Engineer: The target is UPF0235 protein DRP63_05390 from a Planctomycetota bacterium, possibly just one domain of it: MVEIERTSDGAAIVPLLVRAGSRKTRVVGEKNGRLLVEVREKAEGERANNALIRLLAKTFRLPEDGVRIVNGLHSKRKRVLIRLAPTSVAEMLTDLIGQRE

The starting binder is a nanobody, numbered sequentially along its chain: QVQLQESGGGLVQAGGSLRLSCAASGTTVSRLTVGWYRQAPGKERELVAGIRPDGSIKYADSVKSRFTISRDNAKNTVYLQMNSLKPEDTAVYYCAAIFDTGIIRIYWGQGTQVTVSS

Here is the predicted structure of the unmutated complex.
């Protein structure tokens, strides 16, 4: 179960679990209440975070400034702001979550 | 705590019909956006049909005239009526729900197998 929060100005906050240094850059599914995301970049400096932002912006069809890490900048457990209505984010994630490799 | 239970899958010959059920507990089904999804071996999961709390409905083009989604509030259940089944409809079918109480929660069922023989 993934929980999506609302900001006061109508954006979505999505809890993530990020695997850096993975074989692929992709949205994987749900794990432990978080959106599981893999990025190829290693957890070194800003590389993994920048790859995450690019992936999520592409996924939600937003410019990169429509995606911001709001918590957990140096952690695999992050909270990310998506500048779309939270119900739209939930519907888009439902299409992505549960795909089997 | 919302729970979803799929049922109604099975083996059926081409041209036949099945009705899948997604029984909800923990809330009234009219508060949920419910979607039926399917995933065949080696293929990506795809949305088949969805119904929102306001009653708006959408279908994948591949099933539009053959499948019907409906909601029975008295039984707290969303149905997928599948008519004129084809072998390409063979898949595991999942229901998923979106529950919005200010915090949005996404729930998935375990899936039910549908096999359409030629």
């Amino acid at each position: 179960m993934v929980e999506i929060e609302r900001t006061s100005d109508g954006a979505a906050i999505v809890p993530l679990l990020v695997r850096a240094g993975s074989r692929k850059t992709r949205v994987v599914g749900e794990k432990n209440g978080r959106l599981l995301v893999e990025v190829r970049e290693k957890a070194e400096g800003e590389r993994a975070n920048n790859a995450l932002i690019r992936l999520l912006a592409k996924t939600f069809r937003l410019p990169e400034d429509g995606v911001r890490i709001v918590n957990g900048l140096h952690s695999k457990r992050k909270r990310v702001l998506i500048r779309l209505a939270p119900t739209s984010v939930a519907e888009m994630l439902t299409d992505l979550i549960g795909q089997r490799e | 705590q919302v729970q979803l239970q799929e049922s109604g899958g099975g083996l059926v010959q081409a041209g036949g019909s099945l009705r899948l059920s997604c029984a909800a507990s923990g809330t009234t089904v009219s508060r949920l956006t419910v979607g039926w999804y399917r995933q065949a071996p080696g293929k990506e999961r795809e949305l088949v049909a969805g119904i929102r709390p306001d009653g708006s409905i959408k279908y994948a083009d591949s099933v539009k005239s053959r499948f019907t989604i409906s909601r029975d509030n008295a039984k707290n259940t969303v149905y997928l009526q599948m008519n004129s089944l084809k072998p390409e409809d063979t898949a595991v079918y999942y229901c998923a729900a979106i529950f919005d109480t200010g915090i949005i929660r996404i729930y998935w069922g375990q899936g039910t197998q549908v096999t359409v023989s030629s």

Analyst: Every structure and binding effect discussed here is computed rather than measured.

Engineer: How does Ile98Lys in the binder's CDR3 affect the thermodynamic favourability of binding?

Analyst: Predicted favourability drops sharply. Ile98 rests against the target's Ala90 and Glu91, whereas the lysine variant has no reliable bound arrangement. Despite the nearby glutamate, the site probably suits a nonpolar side chain better than a charge. The starting design remains the incumbent.

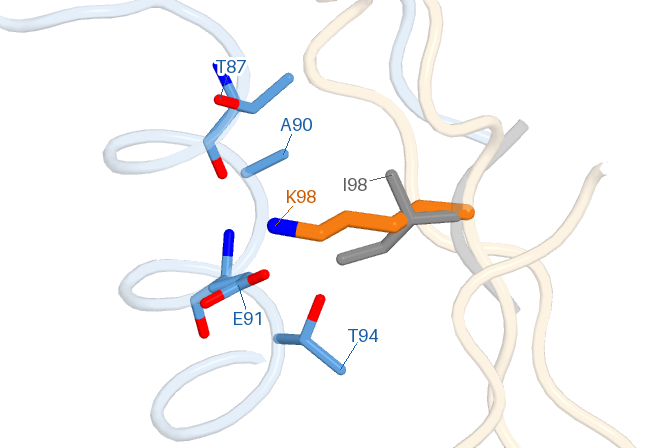
Ile98Lys overlaid on the earlier pose near Ala90 and Glu91, with the old side chain gray, the new one orange and target residues blue. These views use one predicted model apiece and draw its polar contacts as dashes; the text goes by what most predictions agree on, which may be fewer bonds.

Engineer: True or false: compared with the incumbent, combining Asp100Asn, Gly102Ala and Ile103Tyr in CDR3 changes binding very little.

Analyst: False; predicted binding deteriorates. Asp100's salt bridge to the target's Arg6 becomes a neutral hydrogen bond, and Ala102 only grazes that arginine where glycine made a backbone hydrogen bond, though the binder's Thr101 picks one up. Tyr103 reaches the target's Glu5 as well as Glu3. Losing the charge pair may outweigh the gains, but no mutation is isolated.

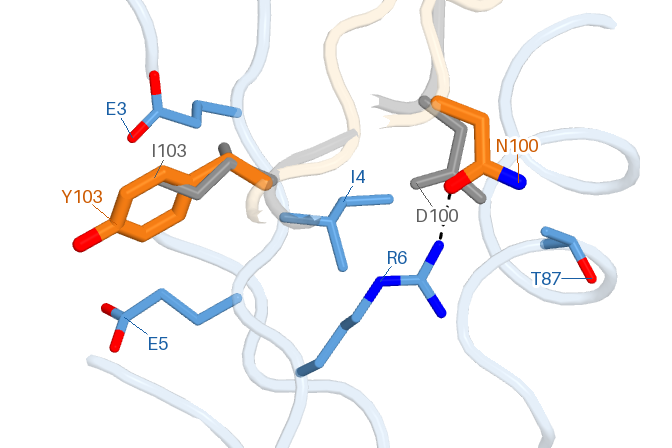
Ile103Tyr and Asp100Asn beside the target's Glu3, Glu5 and Arg6.

Engineer: Evaluate the effect of Asp100Asn, Ile104Asp and Ile106Phe on affinity.

Analyst: Predicted affinity decreases greatly, and no dependable pose emerges. In the incumbent, the backbones of Ile104 and Ile106 hydrogen-bond to the target's Ile4 and Val2, like neighbouring strands of a sheet. Their side chains meet its helix, Ile104 at Pro86 and Thr87, and Ile106 at Ala90. A charge and a bulky ring could each disturb that fit, and Asn100 cannot form the salt bridge.

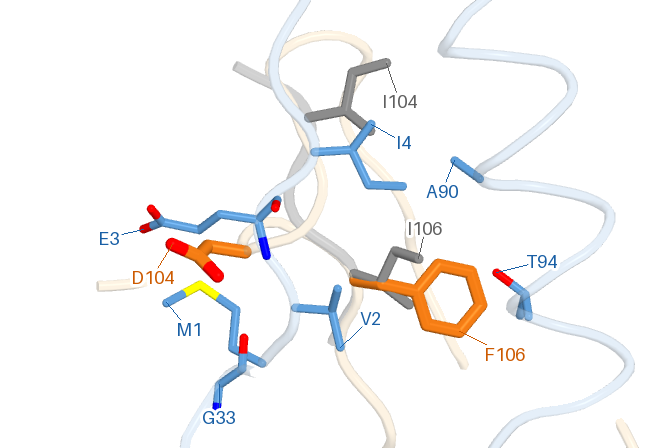
Ile106Phe and Ile104Asp overlaid on the earlier pose, near the target's Val2, Ile4, Ala90 and Thr94.

Engineer: Is the variant with Ile98Phe, Ile104Thr and Arg105Pro an improvement or a regression?

Analyst: A predicted regression. The binder sits differently, and none of the new residues keeps a consistent contact. Both isoleucines' packing is gone, as are Arg105's contact with the target's Met1 and its salt bridge to Glu3. Proline might distort the paired stretch of CDR3, though the other mutations could also be responsible.

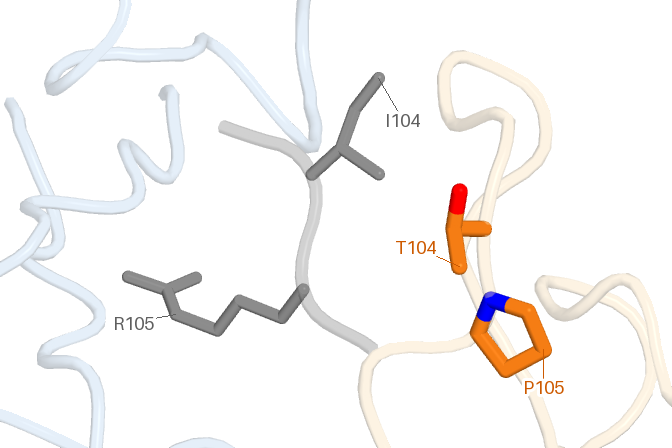
Ile104Thr and Arg105Pro with the old binder overlaid on the new pose, where no target residue is near enough to draw.

Engineer: Is Asp100Glu likely to make the binder stickier?

Analyst: No, it is predicted to be less sticky. Glutamate keeps the salt bridge to the target's Arg6 and also lies against it. However, the binder's Gly102 loses its hydrogen bond to Arg6, and Ile104 leaves the target's Thr87, although some packing appears elsewhere. The extra methylene may shift the loop, suggesting that length matters as well as charge.

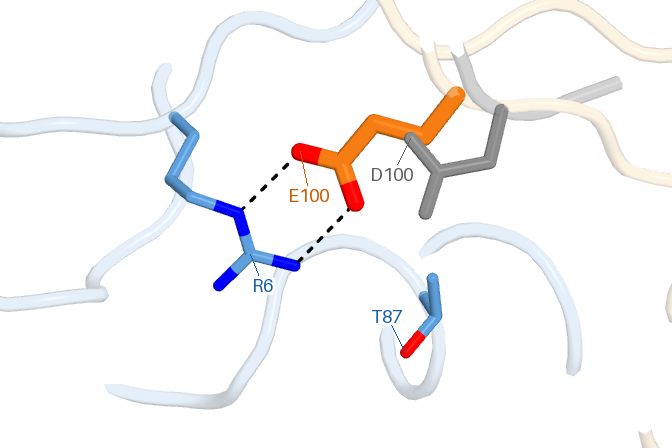
Asp100Glu beside the target's Arg6 and Thr87.

Engineer: Would Ile104Leu hurt how this binder sticks?

Analyst: No, it is predicted to help. The backbone bond to the target's Ile4 and the packing on Pro86 and Thr87 persist, while the side chain trades Arg6 for Ala90. Leucine branches farther from the backbone, which may fit this nonpolar patch of helix better. This variant becomes the incumbent.

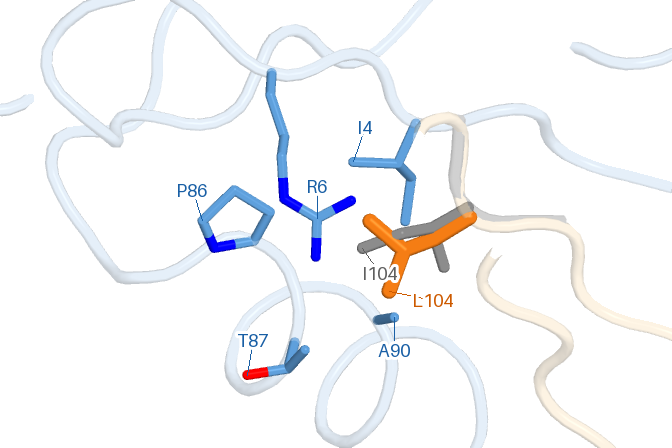
Ile104Leu among the target's Ile4, Arg6, Pro86, Thr87 and Ala90.

Engineer: What do Leu104Val and Ile106Thr together do to the favourability of binding?

Analyst: It goes up in the predictions. Val104 gives up the target's Ala90 but retains Ile4, Pro86 and Thr87. Thr106 loses isoleucine's backbone bond to Val2 and its packing on Ala90, but adds a hydrogen bond to Thr94, which it still lies against. Elsewhere, the binder's Thr33 and Lys58 engage the target's Glu91 and Leu47 meets Asp95, while Gly102 loses its bond to Arg6. The binder may settle better against the helix. Both mutations enter the incumbent, with the credit undivided.

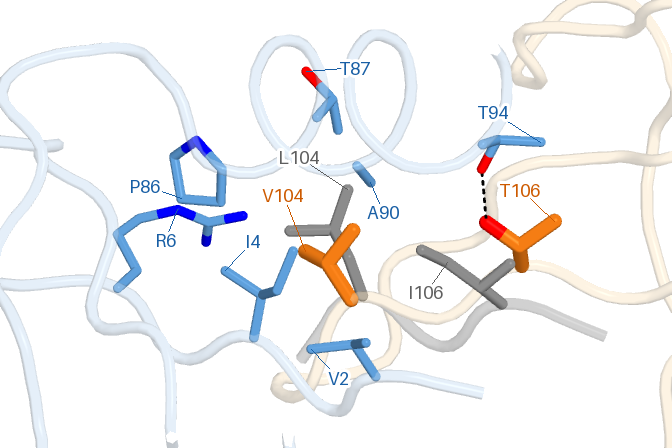
Leu104Val and Ile106Thr near the target's Val2, Ile4, Pro86, Thr87 and Thr94.

Engineer: True or false: Ile103Val changes binding very little.

Analyst: True, according to the predictions. Ile103 lies across the target's Glu3 and Glu5, while valine touches only Glu3, with small shifts elsewhere. The extra reach seems to add little, and the incumbent keeps isoleucine.

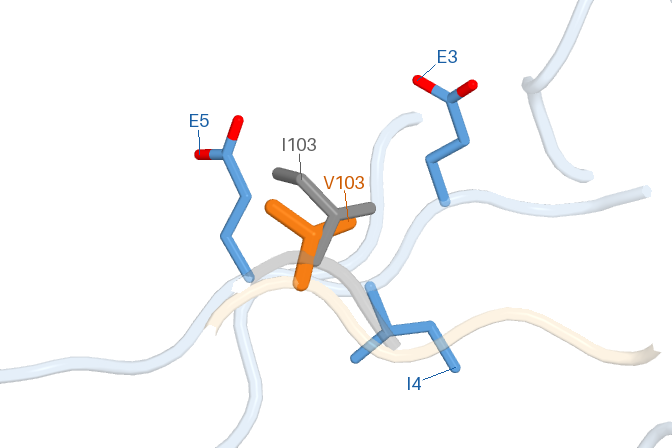
Ile103Val beside the target's Glu3, Ile4 and Glu5.

Engineer: What effect does Thr33Ile in CDR1 have on affinity?

Analyst: No discernible effect on predicted affinity. Threonine rests on the target's Glu91, and isoleucine extends that contact to Thr87. The position appears to tolerate a larger nonpolar group without rewarding it, so the incumbent stands.

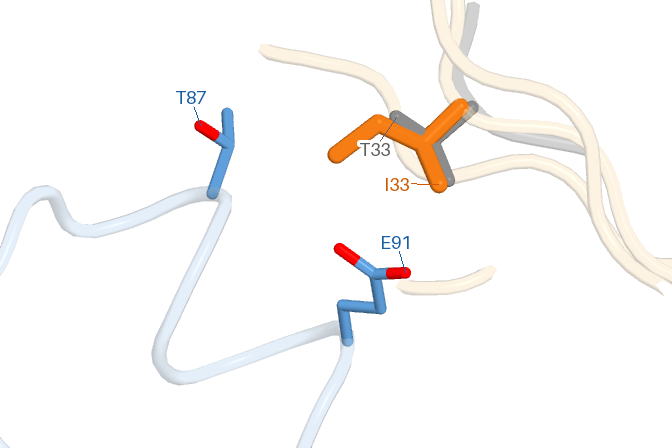
Thr33Ile beside the target's Thr87 and Glu91.

Engineer: For binding, is Arg52His in CDR2 with Val104Met an improvement or a regression?

Analyst: A large predicted regression, with no trustworthy pose. Arg52 forms a salt bridge with the target's Glu91, which a shorter, mostly neutral histidine is unlikely to reproduce. Methionine is longer and more flexible than valine and may fit poorly against the target's Pro86 and Thr87. Either or both could be responsible.

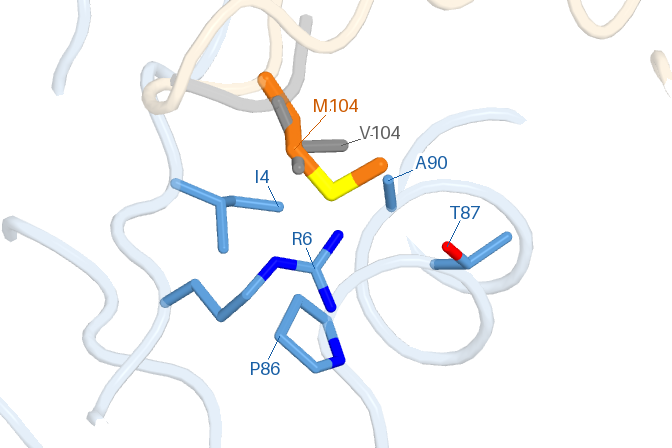
Val104Met near the target's Ile4, Pro86, Thr87 and Ala90.

Engineer: Are Gly102Phe and Thr106Val likely to make the binder stickier?

Analyst: No, it is predicted to be much less sticky. Phe102 only skims the target's Ile4, Glu5 and Arg6, adding little to glycine's faint contact. Valine resembles threonine in shape but lacks the hydroxyl, and it leaves the target's Thr94 for Met1. The lost hydrogen bond is a plausible cost, though the ring at 102 may also strain the loop.

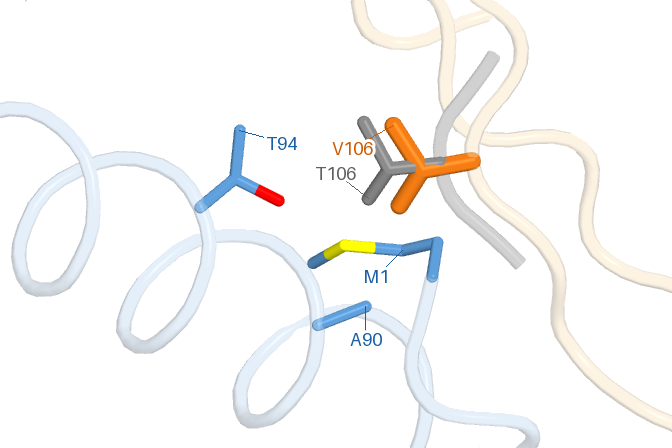
Thr106Val near the target's Met1, Ala90 and Thr94.

Engineer: Would Thr33Asp with Ile103Ala hurt binding?

Analyst: Yes, it is predicted to hurt badly, leaving no credible pose. Aspartate puts a negative charge where threonine touches the target's Glu91, inviting repulsion. Alanine removes most of the side chain that covers the target's Glu3 and Glu5. The mild swaps at these positions are tolerated, but this pair is not.

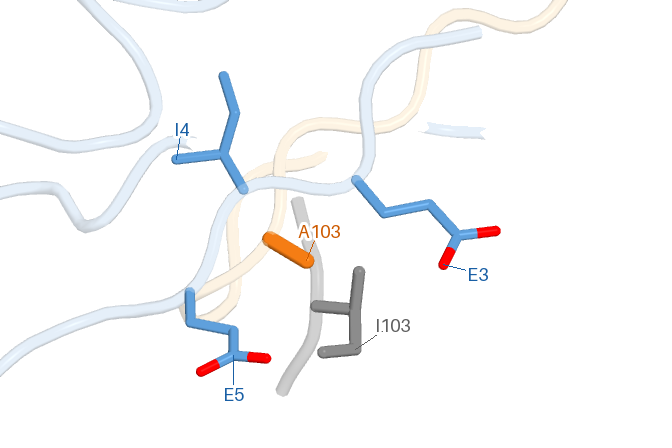
Ile103Ala overlaid on the earlier pose, beside the target's Glu3, Ile4 and Glu5.

Engineer: How do Arg52Tyr and Val104Ile affect the favourability of binding?

Analyst: Predicted favourability falls steeply. Tyr52 replaces the salt bridge to the target's Glu91 with a hydrogen bond and packing. Ile104 keeps the backbone bond and Pro86 contact, but packs on Ile4 instead of Thr87. The binder's Thr33 also leaves Glu91, and its Leu47 and Lys58 lose the target's Asp95. The fit along the helix may loosen, but neither mutation can be singled out.

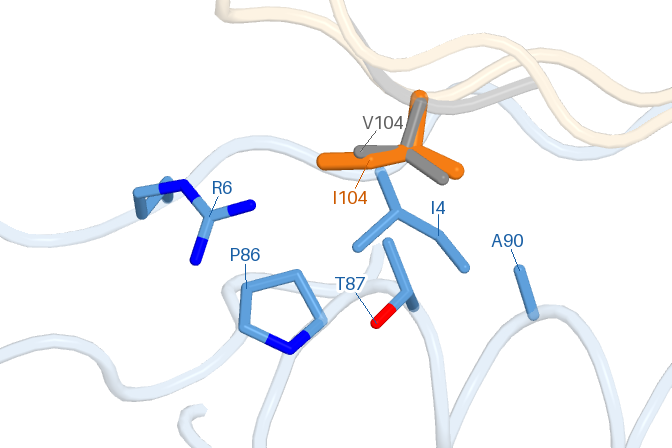
Val104Ile among the target's Ile4, Pro86, Thr87 and Ala90.

Engineer: True or false: Thr106Ser with Tyr107Trp, at the end of CDR3, changes binding very little.

Analyst: False; predicted binding deteriorates greatly. Serine keeps a hydroxyl, yet only brushes the target's Thr94 and Met1 and loses the hydrogen bond. Trp107 lies on Met1 just as tyrosine does. Threonine's methyl may help hold its hydroxyl in place, although a cost from the larger ring cannot be excluded.

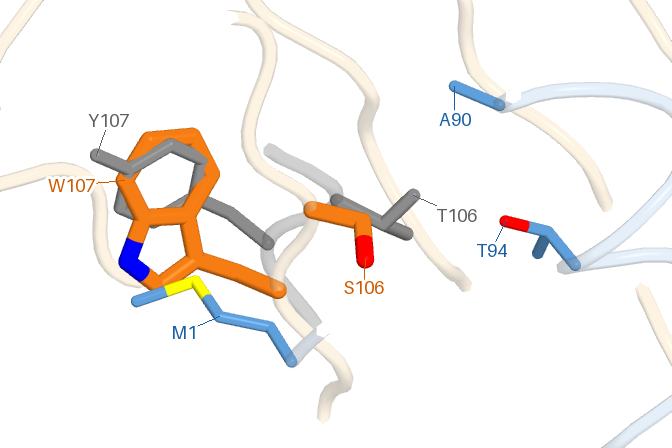
Thr106Ser and Tyr107Trp near the target's Met1, Ala90 and Thr94.

Engineer: Evaluate the effect of Ile98Asn on affinity.

Analyst: Predicted affinity decreases sharply. The incumbent's Ile98 sits against the target's Thr87, Ala90 and Glu91, while the asparagine variant finds no convincing pose. Asparagine is similar in size but polar, so together with the lysine result, this points to a need for hydrophobic packing.

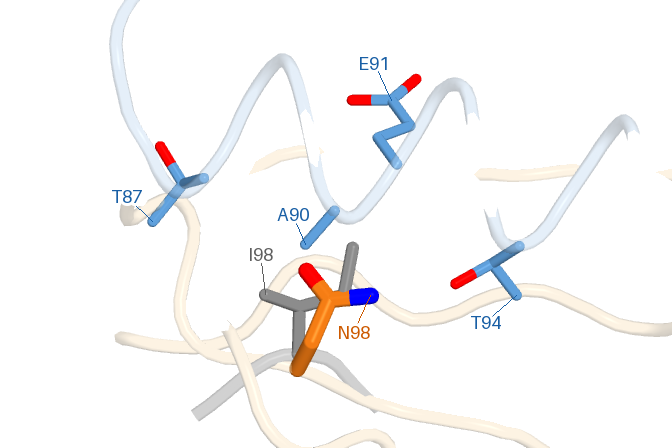
Ile98Asn overlaid on the earlier pose, near the target's Thr87, Ala90, Glu91 and Thr94.

Engineer: Is the variant with Thr33Ile, Arg52Tyr and, in CDR3, Thr101Asp an improvement or a regression?

Analyst: A predicted improvement, and it becomes the incumbent. Tyr52 again swaps the salt bridge for a hydrogen bond and packing on the target's Glu91. Ile33 leaves Glu91 and just grazes Thr87, neither residue at 101 makes a lasting contact, and the binder's Leu47 and Lys58 again lose the target's Asp95. These contacts do not explain the gain, and no one mutation earns the credit. Tyr52 is evidently acceptable here, which casts some suspicion on Val104Ile in the earlier pairing.

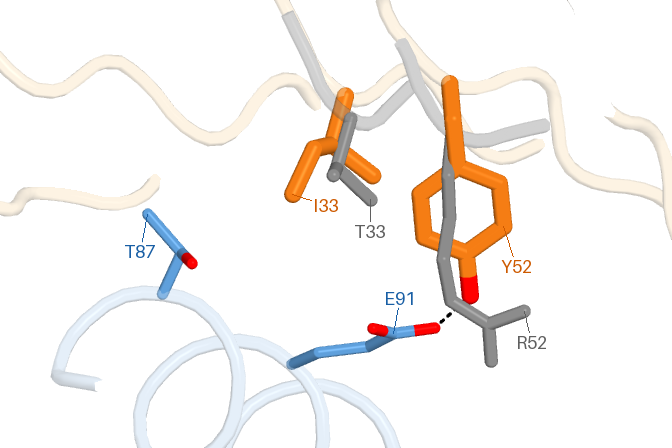
Arg52Tyr and Thr33Ile beside the target's Thr87 and Glu91.

Engineer: Which design is best overall?

Analyst: This incumbent, carrying Thr33Ile, Arg52Tyr, Thr101Asp, Ile104Val and Ile106Thr. It is predicted to bind far better than the start, with a confidently modelled interface: QVQLQESGGGLVQAGGSLRLSCAASGTTVSRLIVGWYRQAPGKERELVAGIYPDGSIKYADSVKSRFTISRDNAKNTVYLQMNSLKPEDTAVYYCAAIFDDGIVRTYWGQGTQVTVSS

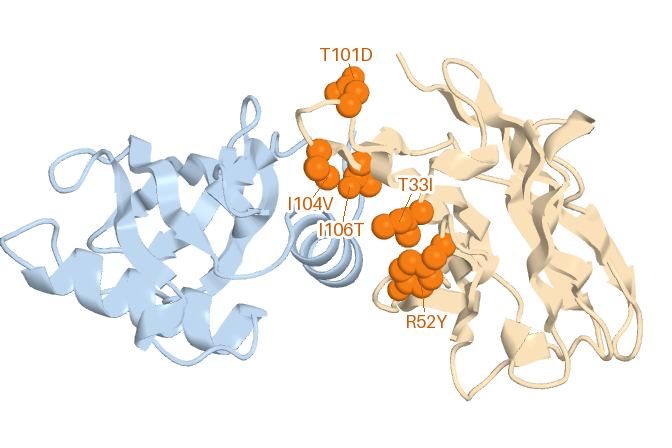
The whole final complex, with the target pale blue, the binder pale orange and the side chains that differ from the start as orange spheres.

Engineer: What does this target want from a binder?

Analyst: The predictions favor a CDR3 that pairs with the target's N-terminal strand while packing against its helix. That means hydrophobic Ile98 against the target's Ala90 and Glu91, and a compact aliphatic residue at 104 against Pro86 and Thr87, with its backbone bonded to Ile4. Leucine beats isoleucine there, and valine works alongside Thr106, which hydrogen-bonds to the target's Thr94.

Along the strand, they favor the short Asp100 opposite the target's Arg6, and retain Arg105 opposite Glu3 and Tyr107 on Met1. Position 103 accepts isoleucine or valine. Along the helix, the binder's Tyr52 and Lys58 engage Glu91, while framework residues Tyr37, Arg45 and Trp108 cover Thr94, Asp95, Gly98 and Gln99.

The clearest things to avoid are lysine or asparagine at 98 and glutamate at 100. From combined mutations only, the predictions also caution against a charge or a long side chain at 104, proline at 105, replacing Thr106 with serine or valine, enlarging Gly102, and placing an acid at 33 beside the target's Glu91.